# Nanobody substitutions against a GyrI-like protein

The target is a GyrI-like small molecule binding domain-containing protein from Streptomyces.

Target sequence: MRYRIVEKEEFRVVGRKARVPLVHEGGNPAIAGFVRGIGPETLGRITALSDQGPAGIVGVSDRLDPSRAEGTELDYHHGVVTCAEAPEDMDVLAVPAGI

Starting nanobody, numbered sequentially: QVQLVESGGGLVQAGGSLRLSCAASGRTDNIYLMGWFRQAQGKEREFVATIVVSGGSAYYTNSVKGRFTISRDDATNTVYLQMNSLKPEDTAIYYCAAYVDDDSGYYDWGELDNYWGQGTQVTVSS

The predicted pose of the binder on its target:
């Protein structure tokens, strides 16, 4: 596999998280329901924390089962990349520096 | 699905004002947030302001509070950014942004459900 390696500094994703099942194809109903439940006001507060690239709302999956079998669980984070202090009602994912 | 068209950028002297406009078209019934980000040369794109479509709540980055005002016209699906007391540090390409919920449930690493305009240049001379 050939690709351009892009080094990234350590970054944090601040937003909300949920433990959801892995779905291989199509939409993930658990994620869709989770995101809808955040609500527009909280999404506005999350968006306002965006101060690093990439800008805007991002989704990050973490702690996947090594098998990647359908129905295995993962942590889904819906948030922004930021250096700002996380509000008390939000979750933080710290992503170490690397490619 | 959503197209965003910015206008109103230009060259202005420090202390001056500009009003940016962003018209949303296409599927607009699922837009939750509209707002503005900016990118100065050599810097990352950063948040400026957003407005919650359903309630009208507005959020601003600290460096623009008291100088910039975001507003929305529901009838035309247009957001505005009134920029007053402009400083050279405000020089950037300003991008309109919309966050939508398309109820897809399809989420991978990266930017999600964010739509961006092509940008409008704002240049503030000293």
């Amino acid at each position: 596999m050939r690709y351009r390696i892009v080094e990234k500094e350590e970054f944090r994703v601040v937003g909300r998280k949920a433990r959801v099942p892995l779905v291989h194809e199509g939409g993930n109903p658990a994620i869709a329901g989770f995101v809808r439940g955040i609500g527009p006001e909280t999404l506005g507060r999350i968006t306002a924390l965006s101060d690093q690239g990439p800008a805007g709302i991002v989704g990050v999956s973490d702690r996947l089962d090594p098998s990647r079998a359908e129905g295995t669980e993962l942590d889904y984070h819906h948030g922004v990349v930021t250096c700002a202090e996380a509000p008390e009602d939000m979750d933080v994912l710290a992503v170490p520096a690397g490619i | 699905q959503v197209q965003l068209v910015e206008s109103g950028g230009g060259l202005v002297q420090a202390g001056g004002s500009l009003r940016l406009s962003c018209a949303a078209s296409g599927r607009t019934d699922n837009i939750y947030l509209m707002g503005w980000f900016r990118q100065a040369q050599g810097k990352e794109r950063e948040f400026v302001a957003t407005i919650v479509v359903s309630g009208g709540s507005a959020y601003y980055t600290n460096s623009v509070k008291g100088r910039f005002t975001i507003s929305r016209d529901d009838a035309t699906n247009t957001v505005y950014l009134q920029m007053n007391s402009l400083k050279p540090e405000d020089t950037a390409i300003y991008y309109c942004a919309a966050y939508v919920d398309d109820d897809s449930g399809y989420y991978d690493w990266g930017e999600l459900d964010n739509y961006w305009g092509q940008g409008t240049q704002v240049t503030v001379s000293s």

All structures and binding effects here are predicted by computer, not measured in a laboratory.

## S104N

Q: The starting nanobody is the first template, the best design so far. Its CDR3 residue S104 grazes target G27 and N28. What does S104N do?

A: It is predicted to be harmless, and the template stays. Asparagine only brushes target G27, so this position probably contributes little.

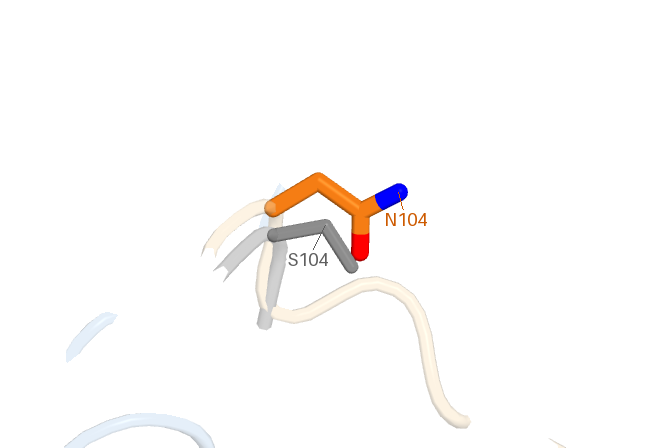
S104N, with no target residue near enough to draw; close-ups show old side chains gray, new ones orange and target residues blue. Throughout, dashed lines are the polar contacts of just the one model drawn; the text goes by what most predictions agree on, which may be fewer bonds.

## Y99F

Q: Binder Y99, in CDR3, contacts target L43 and I57 and hydrogen-bonds to H78. How does Y99F fare?

A: Computed binding goes down. Phenylalanine lies against target T47, G56 and I57, losing L43 and H78. The tyrosine hydroxyl probably anchors the ring through its hydrogen bond.

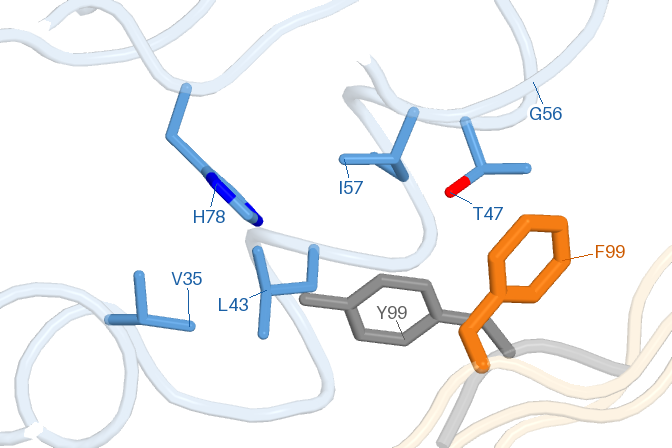
Y99F with target L43, T47, I57 and H78.

## N114L

Q: Binder N114, in CDR3, skims target I57. What about N114L?

A: It is predicted to be harmful. Leucine finds no lasting partner, and binder Y32 and F47 lose target L43 and S50, respectively, suggesting an indirect effect.

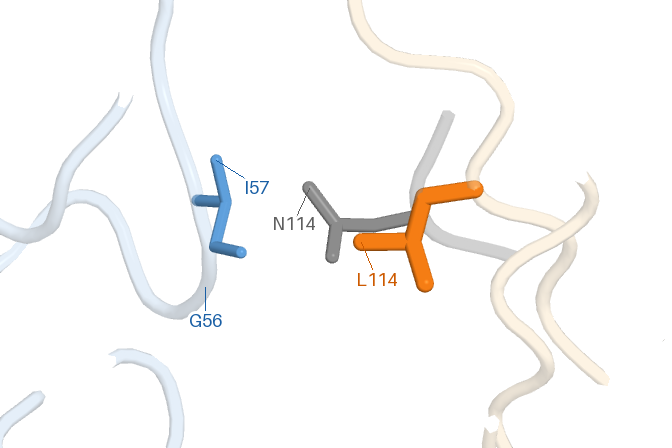
N114L with target G56 and I57.

## T50H/Y59S/N114V

Q: In CDR2, binder Y59 hydrogen-bonds to target E41 and covers G44, R45 and A48, while T50 grazes G44. Binder N114 skims target I57. How does T50H/Y59S/N114V compare?

A: The mutant is far inferior by the score and cannot be placed reliably on the target. Losing tyrosine's broad ring is one possible cause.

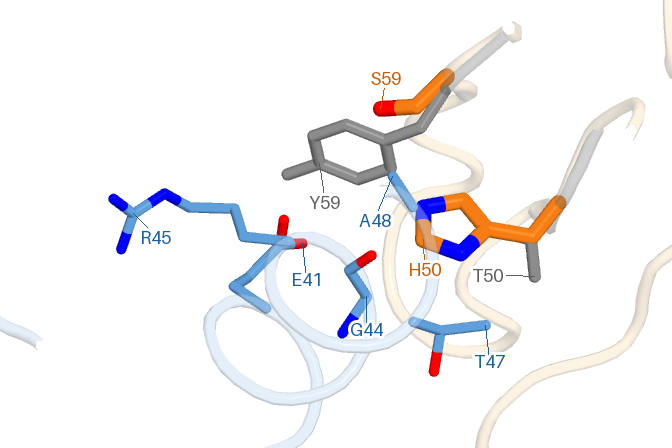
Y59S and T50H overlaid on the template's pose, with target E41, G44, R45 and A48.

## S57R/Y99M/Y106Q

Q: Binder S57 (CDR2) hydrogen-bonds to target E41, Y99 to H78, and Y106 (CDR3) brushes G26 through N28. What follows from S57R/Y99M/Y106Q?

A: Computed binding goes down sharply. Arginine meets target E41 without a salt bridge, methionine keeps only I57, and glutamine grazes G27. Two lost hydrogen bonds may explain the drop.

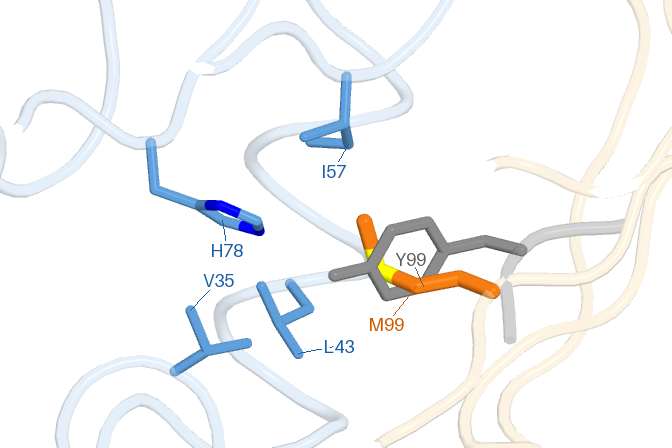
Y99M with target L43, I57 and H78.

## Y59E/G110S

Q: Binder Y59 lies along the target helix from E41 to A48, and G110 (CDR3) forms a backbone hydrogen bond with target G59. What does Y59E/G110S do?

A: It is predicted to diminish binding. Glutamate contacts only target R45, and binder S57 loses its bond to E41. Serine loses the G59 bond, though binder W109 gains one. Reduced helix coverage may be responsible.

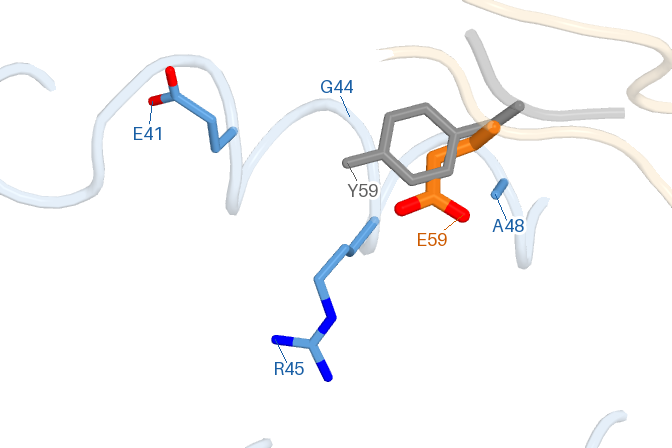
Y59E with target E41, G44, R45 and A48.

## Y59Q/S104N/G110N

Q: Binder Y59 covers that helix, S104 grazes target G27 and N28, and G110 bonds to G59. How does Y59Q/S104N/G110N fare?

A: It is predicted to be very harmful. Glutamine retains only target R45, and both asparagines make glancing contacts. Since S104N alone appears harmless, suspicion falls on the other two.

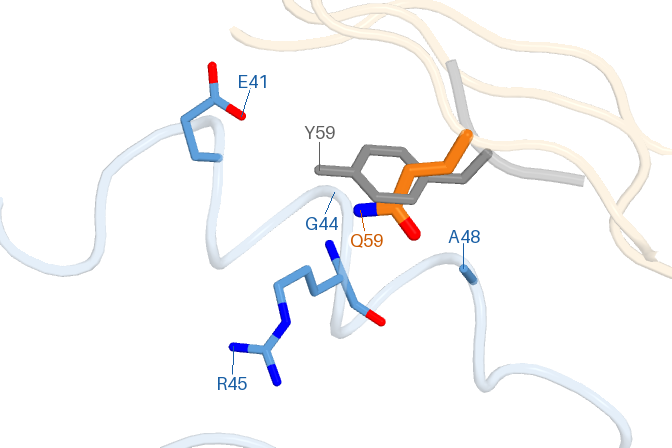
Y59Q with target E41, G44, R45 and A48.

## Y99F/Y106L/D108Y

Q: In CDR3, binder Y99 bonds to target H78, Y106 brushes G26 through N28, and D108 skims G59. What about Y99F/Y106L/D108Y?

A: Computed binding goes down steeply, and the nanobody shifts position. Phenylalanine again loses target H78, leucine has no steady partner, and tyrosine grazes V60 and S61. The missing hydroxyl at 99 probably explains part of this.

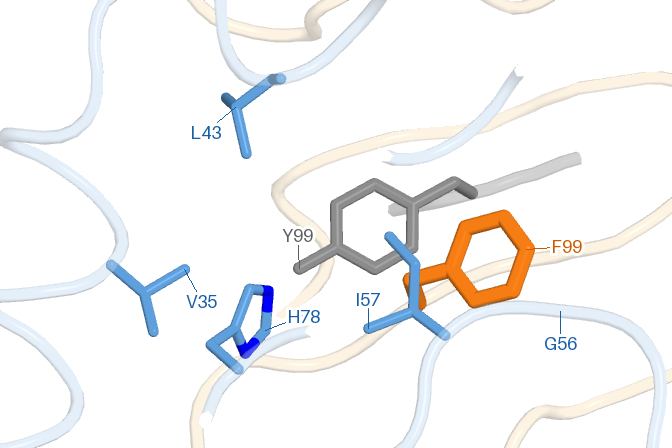
Y99F with target G56, I57 and H78.

## Y59S/G105R

Q: Binder Y59 rests on the helix containing target E41, and G105 (CDR3) shares a backbone hydrogen bond with target N28. What does Y59S/G105R do?

A: It is predicted to diminish binding greatly, leaving no trustworthy placement. Serine may be too small to replace the ring, or arginine may disturb a loop shape that glycine permits.

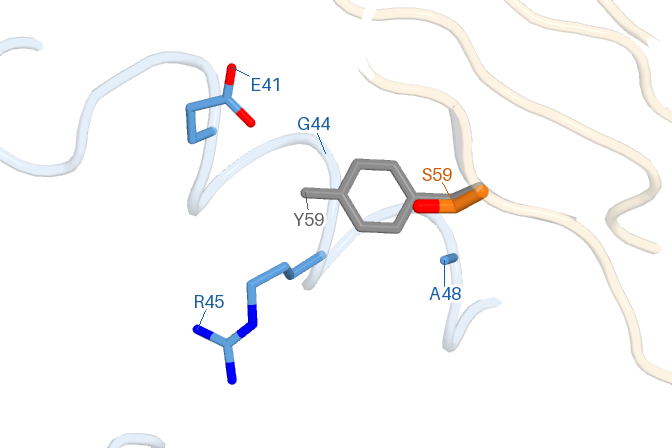
Y59S overlaid on the template's pose, with target E41, G44, R45 and A48.

## G105V/W109I/G110N

Q: Binder G105 and G110 bond to the backbone of target N28 and G59, while W109 (CDR3) contacts F11 and V60. How does G105V/W109I/G110N compare?

A: It is inferior by the score. Valine makes only light contacts, isoleucine keeps target V60, and asparagine meets R2 and Y3. Both backbone bonds vanish, perhaps because they depend on glycine's flexibility.

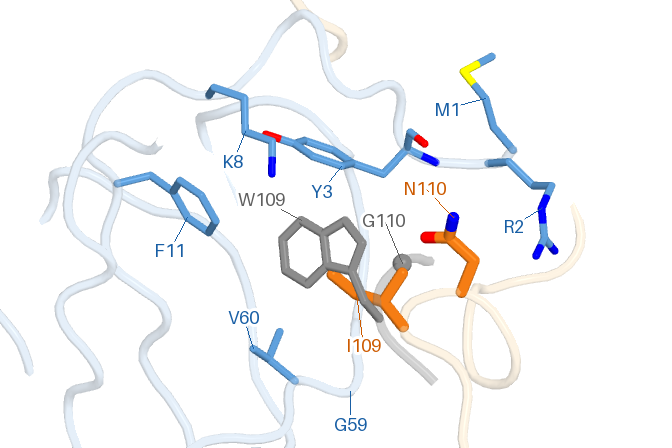
W109I and G110N with target R2, Y3, F11, G59 and V60.

## Y32W

Q: Binder Y32, in CDR1, rests against target P40 and L43. What does Y32W do?

A: It is predicted to boost binding and becomes the template. Tryptophan keeps both contacts and adds target R36 and G39. Its larger ring probably buries more surface, outweighing contacts lost elsewhere with target S50 and A48.

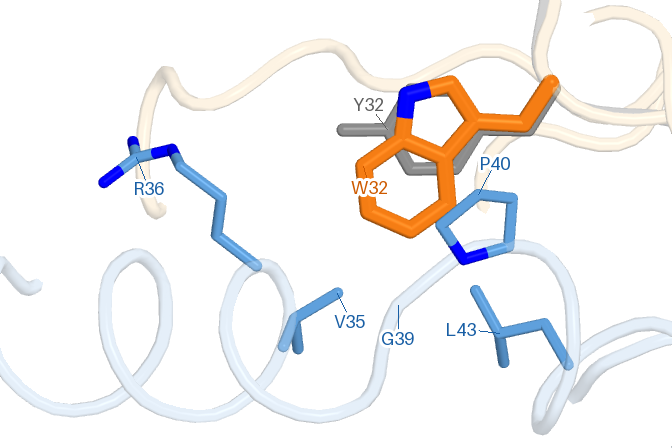
Y32W with target R36, G39, P40 and L43.

## W109R/D113F

Q: In CDR3, binder W109 now contacts target V60, while D113 has no steady partner. How does W109R/D113F fare?

A: Computed binding goes up, and both substitutions enter the template. Arginine makes no lasting contact, but phenylalanine settles against target T47 and I57. Covering that largely nonpolar patch is the likely gain, though neither change is tested alone.

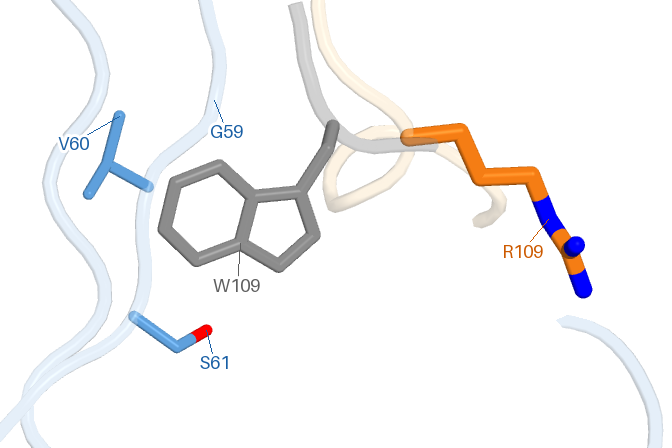
W109R with target G59, V60 and S61.

## D103E

Q: Binder D103, in CDR3, leans on target R36 and forms a salt bridge with it. What about D103E?

A: Computed binding is essentially unchanged, so the template stays. Glutamate keeps the bridge, suggesting that either acid can reach the flexible arginine.

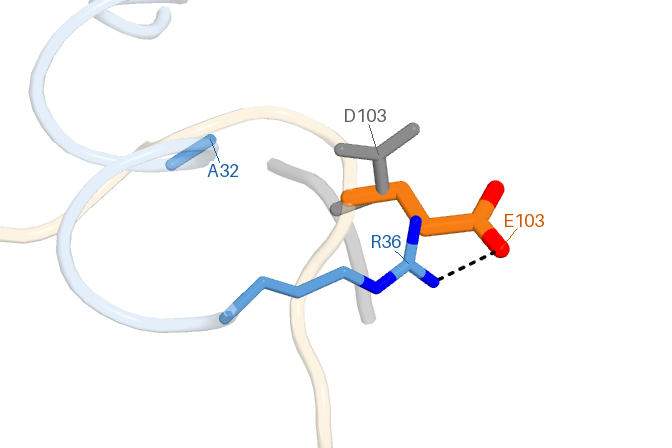
D103E with target A32 and R36.

## D103W/Y107S/L112Y

Q: Binder D103 pairs with target R36. Also in CDR3, Y107 contacts target I31, A32, V35, Y76 and H78, and L112 contacts I57, V58 and H78. What does D103W/Y107S/L112Y do?

A: It is predicted to be helpful, and all three are carried forward. Tryptophan covers target P29, A32 and R36, while Y112 adds G59 and keeps a backbone bond to I57. Serine makes little contact, but binder Y106 gains target I31 and A32 and takes over the N28 bond from G105. The loop probably repacks as a unit.

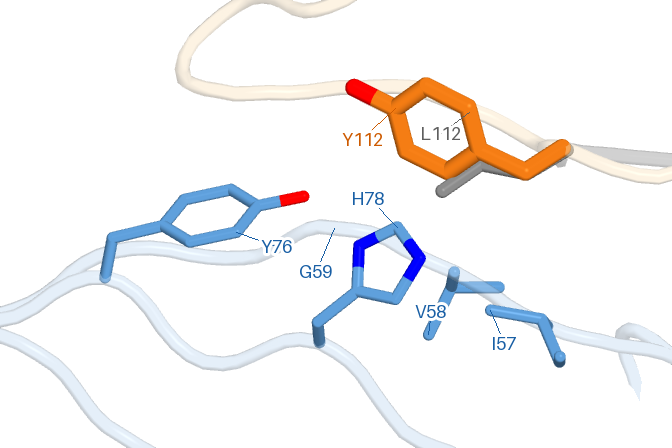
L112Y with target I57, V58, G59 and H78.

## E111Y/Y112F

Q: In CDR3, binder E111 grazes target P54, I57 and V58, and Y112 spans I57 through G59 and H78. How does E111Y/Y112F compare?

A: It is predicted to be harmless but is not adopted. Phenylalanine keeps the same contacts, so this hydroxyl seems dispensable. Y111 gains firmer contact with target P54 and V58, perhaps offset by losses elsewhere.

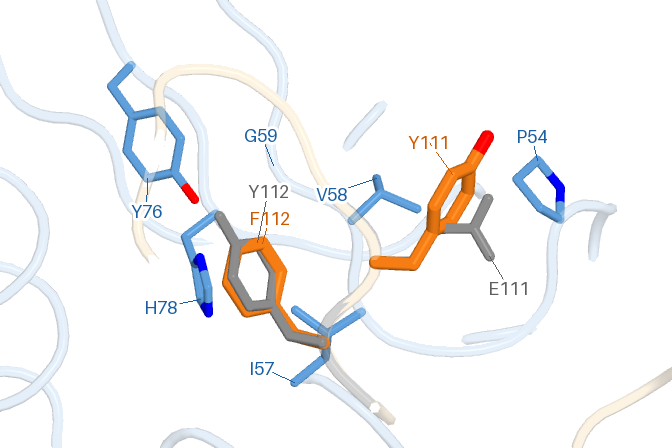
Y112F and E111Y with target P54, I57, V58 and H78.

## L33V/D108R

Q: Binder L33, in CDR1, contacts target L43 and G44, while D108 now has a backbone hydrogen bond to S61. What does L33V/D108R do?

A: Computed binding goes down. Arginine keeps the bond and adds target L22, but valine merely brushes P40 and G44. Its shorter side chain probably cannot reach L43.

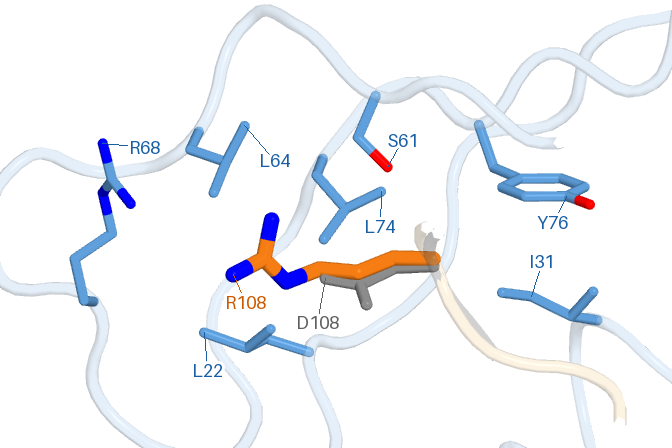
D108R with target L22 and S61.

## W103E/D108G

Q: Binder W103 covers target P29, A32 and R36, and D108 bonds to S61. How does W103E/D108G fare?

A: The score is about level, and the template stays. Glutamate restores a salt bridge to target R36, possibly compensating for the lost ring. Glycine still bonds to S61 through its backbone.

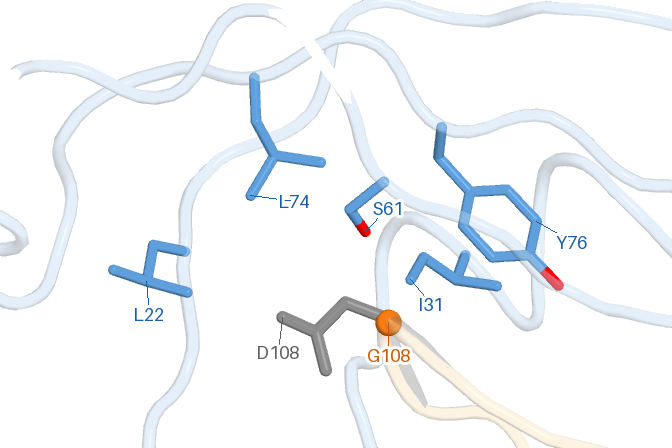
D108G with target L22 and S61.

## Y59D/G110L/Y112V

Q: Binder Y59 covers target G44, R45 and A48, G110 bonds to G59, and Y112 spans I57 through G59 and H78. What about Y59D/G110L/Y112V?

A: It is predicted to be very harmful. Aspartate keeps only target A48, leucine loses the backbone bond, and valine loses G59. Weakening both the helix and strand contacts is the likely cost.

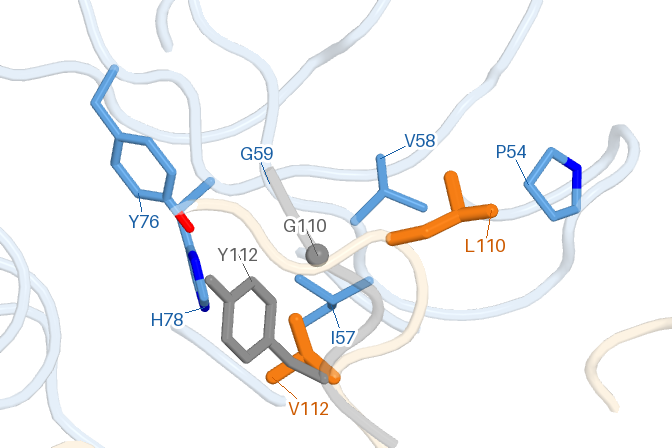
Y112V and G110L with target I57, V58, G59 and H78.

## W103D/D108N

Q: Binder W103 lies against target P29, A32 and R36, and D108 bonds to S61. What does W103D/D108N do?

A: Computed binding holds steady, so the template stays. Aspartate forms a salt bridge with target R36, while asparagine keeps S61 and adds hydrogen bonds to V23 and N28. These polar contacts may balance the lost ring.

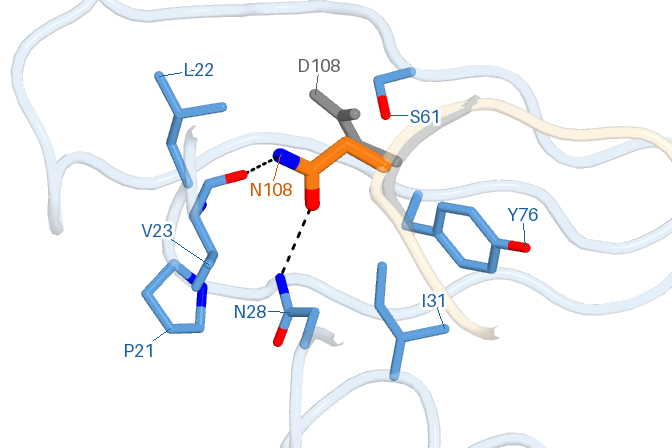
D108N with target V23, N28 and S61.

## The overall best design

The final template carries Y32W/D103W/Y107S/W109R/L112Y/D113F and is far superior to the start by the score, with a confidently predicted interface.

Final sequence: QVQLVESGGGLVQAGGSLRLSCAASGRTDNIWLMGWFRQAQGKEREFVATIVVSGGSAYYTNSVKGRFTISRDDATNTVYLQMNSLKPEDTAIYYCAAYVDDWSGYSDRGEYFNYWGQGTQVTVSS

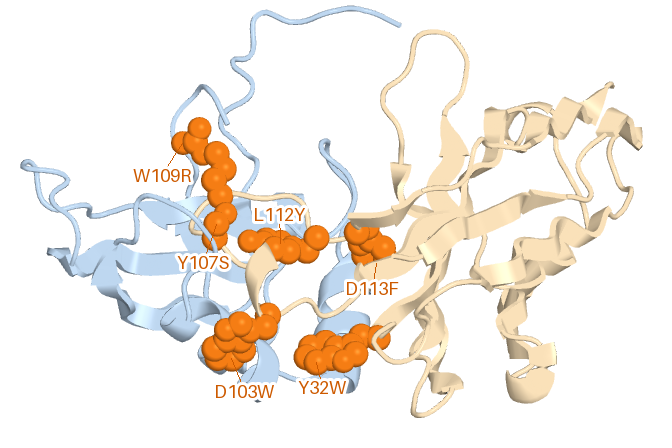
The final complex, with the target pale blue, the binder pale orange and side chains that differ from the start as orange spheres.

## What this target wants

Along the target surface from R36 to A48, the predictions favor large, largely nonpolar side chains: tryptophan at binder position 32, leucine at 33 and tyrosine at 59. Around target I57 and H78, they favor tyrosine at binder 99 for its hydrogen bond, an aromatic ring at 112 and probably phenylalanine at 113.

Backbone bonds link binder 106, 108, 110 and 112 to target N28, S61, G59 and I57, respectively, with glycine preferred at 110. Binder 103 accepts either an acid or tryptophan beside target R36, and 104 and 108 appear tolerant.

The predictions argue against removing the Y99 hydroxyl or placing leucine at 114. They also discourage shortening L33 or replacing Y59, G105 or G110, although those substitutions appear only in combination with others.